The target is a thioesterase domain-containing protein from Bacillales.

Target sequence: MEPKNAVSPQFQHLMERARNTFWEYLGCEIVEAAADKVVVRLVAQQHHLNLIGIVHGGVTSSMLDNAMGVVLMLARPDDKIVTTNLNVQFVAPMQPGELYVTAEIVHQSRKMLTAIGRVTDAEGRLGTFGTGTFRVI

Starting minibinder sequence: SFEELAEEFREIVEKMPSDEEEFIIKENYFVQVGNQMLASSLDPGAEEEYSKFMDLLDDIEDDFEERLERNR

A model of the two together, with the target as the first chain:
Amino acid sequence: MEPKNAVSPQFQHLMERARNTFWEYLGCEIVEAAADKVVVRLVAQQHHLNLIGIVHGGVTSSMLDNAMGVVLMLARPDDKIVTTNLNVQFVAPMQPGELYVTAEIVHQSRKMLTAIGRVTDAEGRLGTFGTGTFRVI
Amino acid sequence: SFEELAEEFREIVEKMPSDEEEFIIKENYFVQVGNQMLASSLDPGAEEEYSKFMDLLDDIEDDFEERLERNR
Repeated sequence: MEPKNAVSPQFQHLMERARNTFWEYLGCEIVEAAADKVVVRLVAQQHHLNLIGIVHGGVTSSMLDNAMGVVLMLARPDDKIVTTNLNVQFVAPMQPGELYVTAEIVHQSRKMLTAIGRVTDAEGRLGTFGTGTFRVI
Repeated sequence: SFEELAEEFREIVEKMPSDEEEFIIKENYFVQVGNQMLASSLDPGAEEEYSKFMDLLDDIEDDFEERLERNR
């Protein structure tokens, strides 16, 4: 499924920048993008699992960081932003298969930007959520 | 409360030495606490209070940066 604004110049530039990066390596795909919200899908496979066979906490943390970064980059296309703080809460084990992270902008100050995110499975069950703080460099 | 958290940070910054690395570490701690409070809140006004908190942190950082410039 392609996002609603898949042909916009900003979206196309973002997809080009994602090539050969951690975003692509991890398997992230934007499936919805709006002014202050994005949804990113990752199909969790064997290499995303931890030693007990559920989705690795680092994978869902990375989904949060990736999606939060993207929603902020779309809102601030002329700025370079970096993650300075990521607070992650793991509330249920997540199984392999389709995972979705929804990231939303909470606040943009002069120096700092905040987003929140929720990682759910295909049935909408929450497994991981968090907040991220970013700075303009 | 978010307001109390910001005031606590201001007081710490006023008493700390003019040390940029120490400021960044302390600021990140207070940001982390504020983010955790936001994430766990059921209060519908929490995002507005959080936003005020983050704006106050910007102001505190501006004041600290001026102090760094004066003390060079």

Every structure and every effect described here comes from computational prediction, not measurement.

Where does M54L, in the binder's third helix, land relative to the starting design, our first parent sequence? That design has no reliable placement on the target, so Met54 has no known partners. The variant lands below it in predicted binding. It also fails to settle, leaving no contacts to explain the drop.

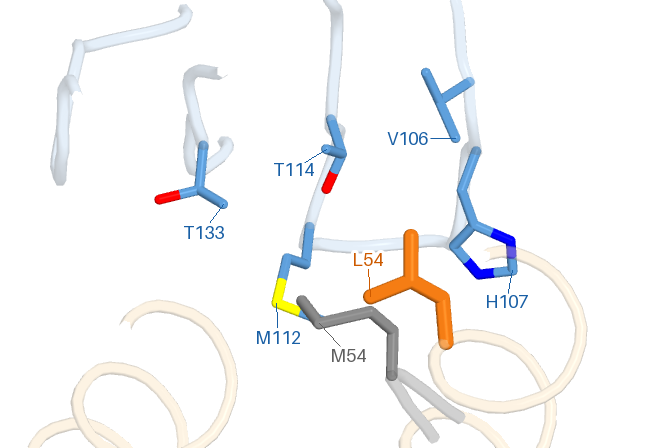
M54L near target His107 and Met112, with the old side chain gray, the new one orange and target residues blue. These views use one predicted model apiece and draw its polar contacts as dashes; a bond that most other predictions lack is treated as absent in the text.

Do Q36S in the binder's second helix and D58F in its third together bring a gain in affinity? Neither old residue has a defined contact. No, predicted affinity falls. One swap shortens a polar side chain and the other trades a charge for a ring, but we cannot say which is responsible.

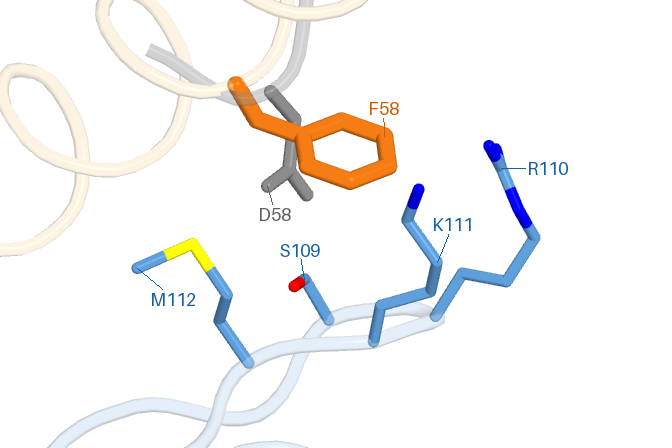
D58F beside target Ser109, Arg110 and Lys111.

Does N35S, in the second helix, reduce the binder's affinity? What Asn35 touches is unclear. No, computed affinity stays about the same. The smaller serine leaves the docking just as uncertain, and the parent sequence stands.

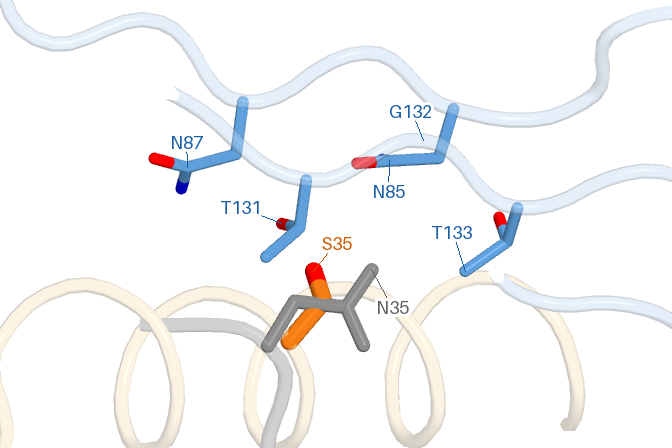
N35S near target Asn85, Thr131 and Thr133.

What consequence would you predict for M54K, which puts a positive charge in place of the binder's still unplaced methionine? Probably weaker engagement. Both replacements for Met54 fare worse, which suggests that methionine suits this position, though no dependable structure shows why.

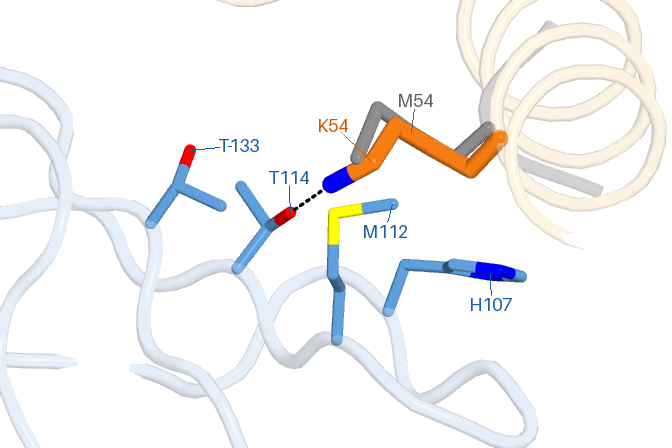
M54K near target His107, Met112 and Thr114.

How would E61K change engagement? It reverses the charge of Glu61, a third-helix binder residue without established partners. It weakens modelled engagement. The target may prefer an acid here, but with the binder's position unresolved, that is only a guess.

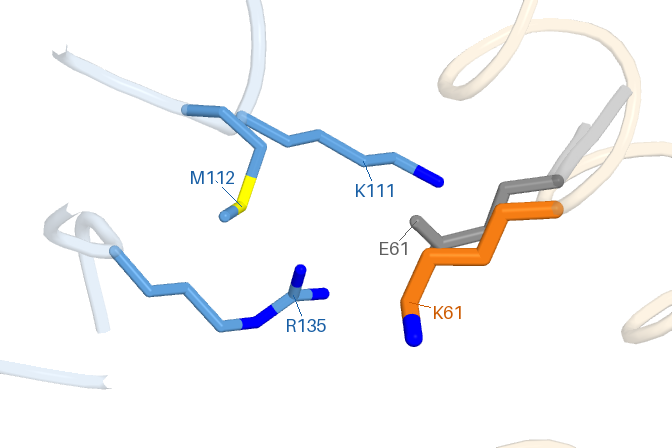
E61K beside target Lys111 and Arg135.

Would you agree that Y50H with D62P should improve predicted binding? Both old residues sit in the binder's third helix, their contacts undetermined. The prediction disagrees: the pair is expected to bind worse. Proline can disrupt a helix and histidine offers a smaller ring than tyrosine, so either might contribute, but again no clear complex emerges.

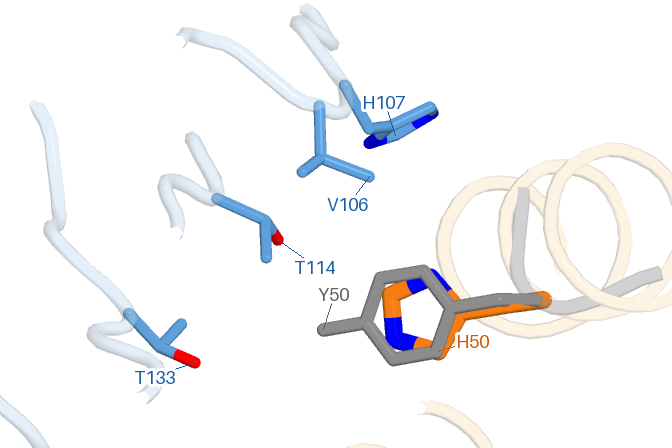
Y50H near target Val106, His107 and Thr114.

Where does E47P land relative to the parent sequence? The binder's Glu47 has no assignable contacts. It lands about on par in predicted binding, still without a settled position, and is not kept. Its place near the start of the third helix may explain the tolerance, since a helix's first turn accepts proline fairly well.

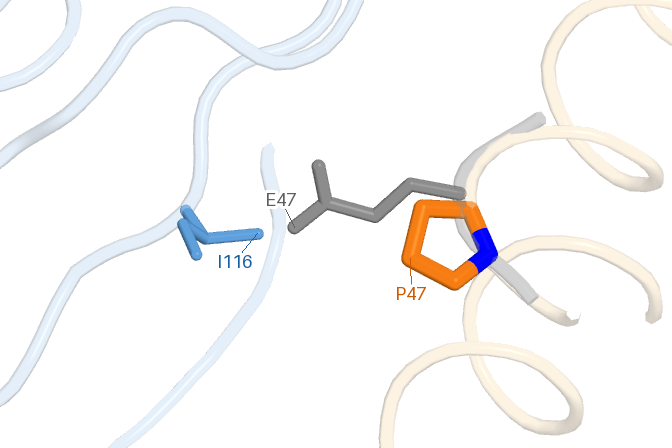
E47P near target Ile116.

Is A39E a gain-of-affinity swap? The binder's Ala39, in the second helix, has no identifiable partner. Yes, predicted affinity improves, and the variant becomes the parent sequence. The binder now has a definite place on the target's strands. Its Glu39 hydrogen-bonds to target Gln89 and to both the side chain and backbone of Thr131, while resting against Phe129, Gly130 and Thr131. Glutamate's reach and its two accepting oxygens probably supply an anchor that a methyl group cannot.

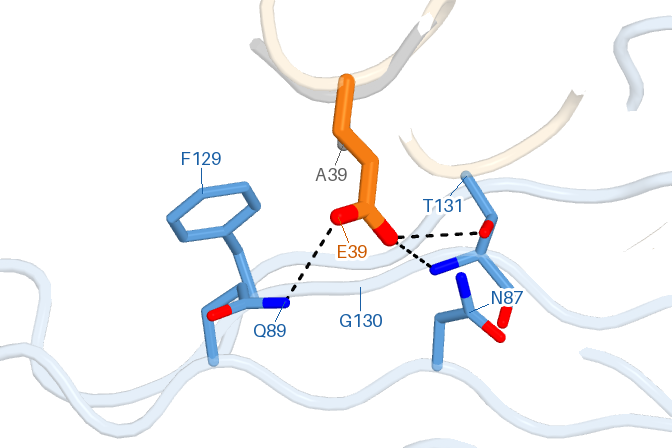
A39E among target Gln89, Phe129, Gly130 and Thr131.

Does D58E reduce affinity? The binder's Asp58 hydrogen-bonds to Ser109 and the backbone of Arg110 in a target loop, and leans on Lys111. No, computed affinity rises, and the swap is kept. Glu58 retains the Ser109 bond and Lys111 packing, forms a salt bridge with Arg110 and bonds to the backbone of Lys111. One extra methylene seems to position the same charge better for this basic loop. Elsewhere, binder Val31 meets target Asn85, while binder Glu27 and Ser51 lose their links to Met112 and His107, respectively.

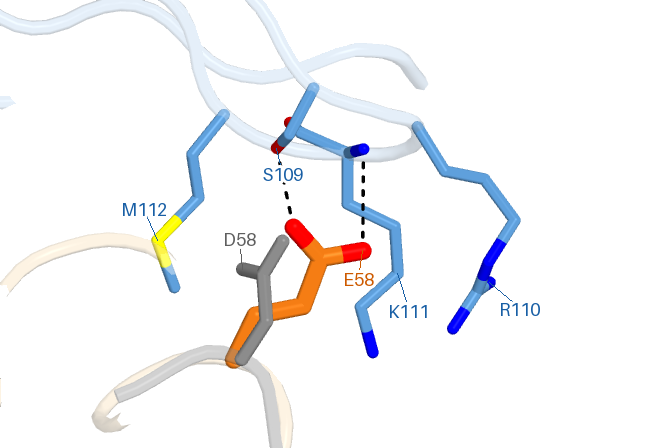
D58E beside target Ser109, Arg110 and Lys111.

What should we expect from E39V, given that the binder's Glu39 bonds to target Gln89 and Thr131? Probably weaker engagement, so glutamate stays. Valine only grazes Thr131, and its side chain cannot hydrogen-bond. Binder Asn35 picks up a bond to Thr131 as other contacts shift, but that apparently does not replace the lost network.

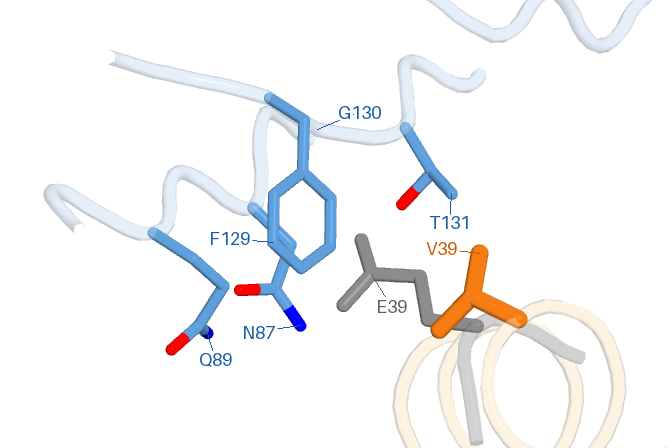
E39V among target Gln89, Phe129 and Thr131.

How would D55N change engagement? Asp55, in the binder's third helix, hydrogen-bonds to target His107. It strengthens modelled engagement and is carried forward. Asn55 merely brushes His107 and Ser109, but binder Tyr50 now lies against His107 and binder Ser51 regains its bond to it. The benefit may be indirect, with a neutral amide letting the neighbours settle around the histidine.

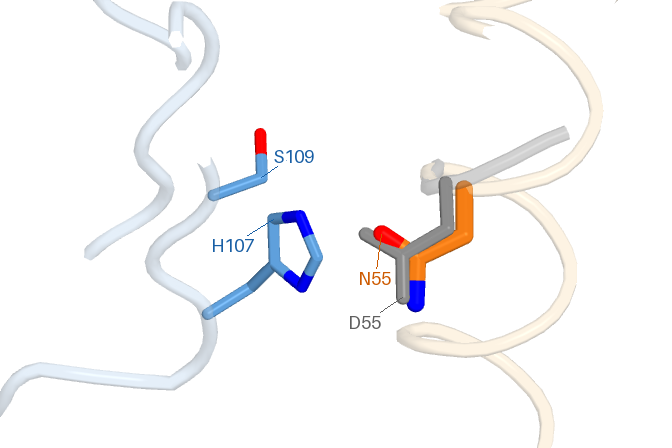
D55N near target His107 and Ser109.

Suppose someone claims that L38I with E39V has higher predicted affinity than the parent sequence: do you agree? In the binder's second helix, Leu38 lightly touches target Val106, Ile116 and Thr131, while Glu39 holds Gln89 and Thr131. The claim fails: computed binding is far worse, and the pair is dropped. The binder no longer docks reliably. E39V has already hurt alone, and two adjacent beta-branched residues may also strain the helix, though this step does not isolate L38I.

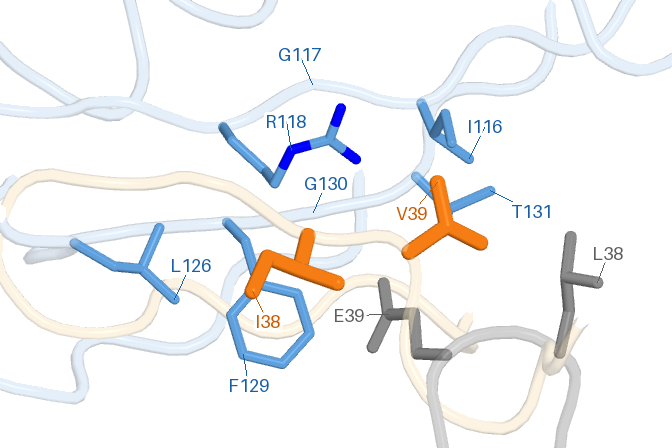
L38I and E39V, laid onto the earlier design's pose, near target Ile116, Phe129 and Thr131.

Where does I24F with Q32S land relative to the parent sequence? Both lie in the binder's second helix, where Ile24 has no lasting contact and Gln32 makes a backbone hydrogen bond to target Asn87. The pair lands above it in predicted binding, and both are kept. Ser32 retains that bond and adds another to Asn87, while Phe24 skims target Arg135. Binder Asn35 also gains a bond to Thr131, and Glu58 renews its bond to the Lys111 backbone. A short hydroxyl side chain plausibly fits close against the strand, but the credit cannot be divided.

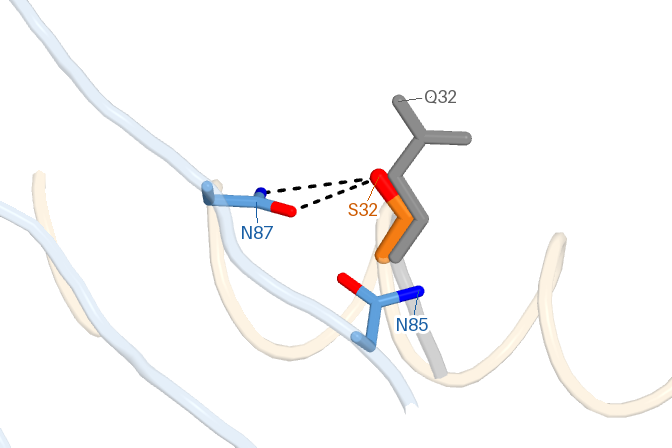
Q32S beside target Asn85 and Asn87.

Is L38N a gain-of-affinity swap? The binder's Leu38 makes only glancing contact with target Val106, Ile116 and Thr131. No, predicted affinity falls sharply, and leucine stays. Asn38 keeps just a faint touch on Val106. The binder also loses the bonds from Asn35 to Thr131 and from Glu39 to Gln89, along with Tyr50's packing against His107. Leucine's nonpolar bulk probably helps seat both helices, so light contact need not mean a minor role.

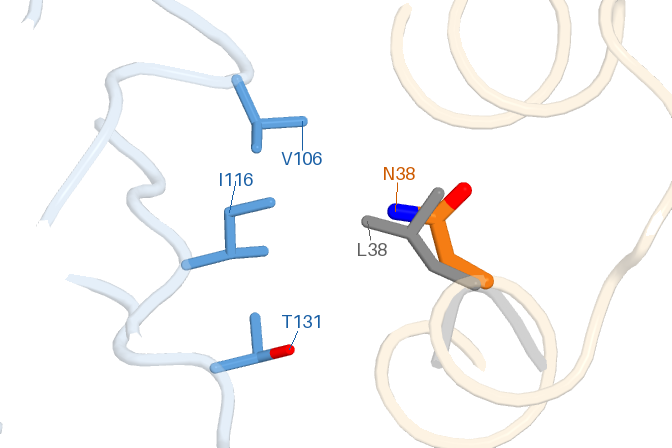
L38N near target Val106, Ile116 and Thr131.

Does E39I with E61V reduce affinity? The binder's Glu39 bonds to target Gln89 and Thr131, and its Glu61 forms salt bridges with target Lys111 and Arg135. Yes, computed affinity drops, and neither swap is kept. Ile39 rests only on Phe129, Val61 hardly reaches the two basic residues, and binder Glu27 loses its bridge to Arg135. New hydrogen bonds to target Asn85 and Gln89 appear elsewhere, but seemingly cannot offset removing both acids.

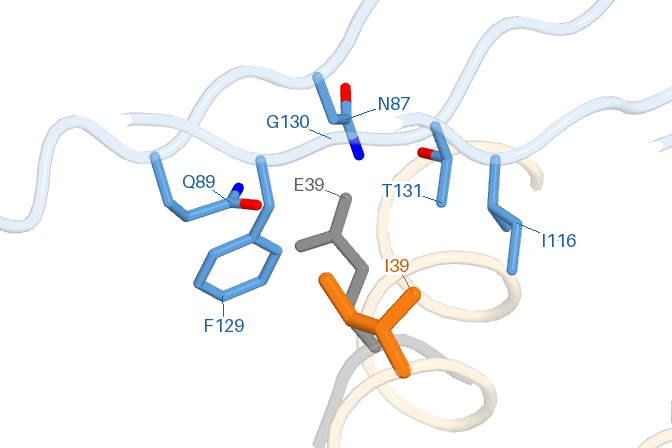
E39I among target Gln89, Phe129 and Thr131.

What consequence would you predict for S18D with E27L? Ser18, in a binder loop, has no persistent contact, while Glu27, in the second helix, forms a salt bridge with target Arg135. Probably stronger engagement, and both swaps are kept. Asp18 finds no steady partner, and Leu27 gives up the bridge for a slight touch on Arg135. The contacts do not explain this gain, and neither swap is tested alone.

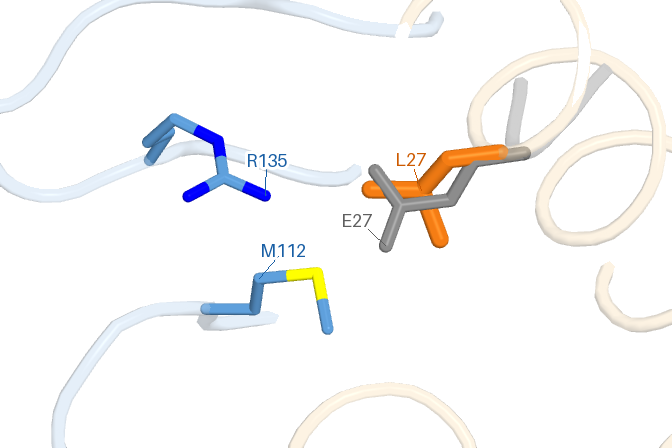
E27L near target Met112 and Arg135.

That step gives the best design, which carries S18D, I24F, E27L, Q32S, A39E, D55N and D58E. It has a confidently modelled interface and is predicted to bind far better than the start.

Final sequence: SFEELAEEFREIVEKMPDDEEEFFIKLNYFVSVGNQMLESSLDPGAEEEYSKFMNLLEDIEDDFEERLERNR

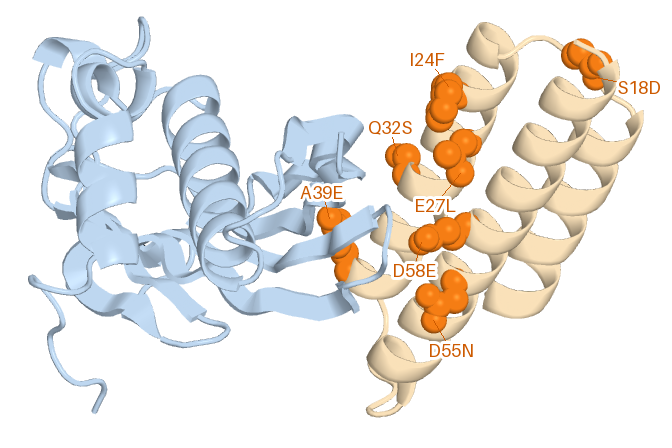
The whole final complex, with the target pale blue, the binder pale orange and the side chains that differ from the start as orange spheres.

So what does this target want from a binder? Along its strands, the predictions favor glutamate at binder position 39, bonding to Gln89 and Thr131, with leucine at 38 against Val106. Small polar residues continue that face: binder Ser32 bonds to target Asn87, and Asn35 now bonds to Thr133, which binder Val31 also lies against. On the third helix, Tyr50, Ser51 and Met54 surround target His107 with a ring, a hydroxyl and a flexible nonpolar chain, and neutral asparagine is preferred to aspartate at 55.

Toward the target's Arg110, Lys111 and Arg135, the predictions favor acids: binder Glu58, Glu61, Asp62 and Glu65, with the longer acid preferred at 58. They argue against valine at 39, asparagine at 38, leucine or lysine at 54, and a positive charge at 61. Isoleucine at 38 or 39 and proline at 62 also deserve caution, though each is tried only alongside another swap.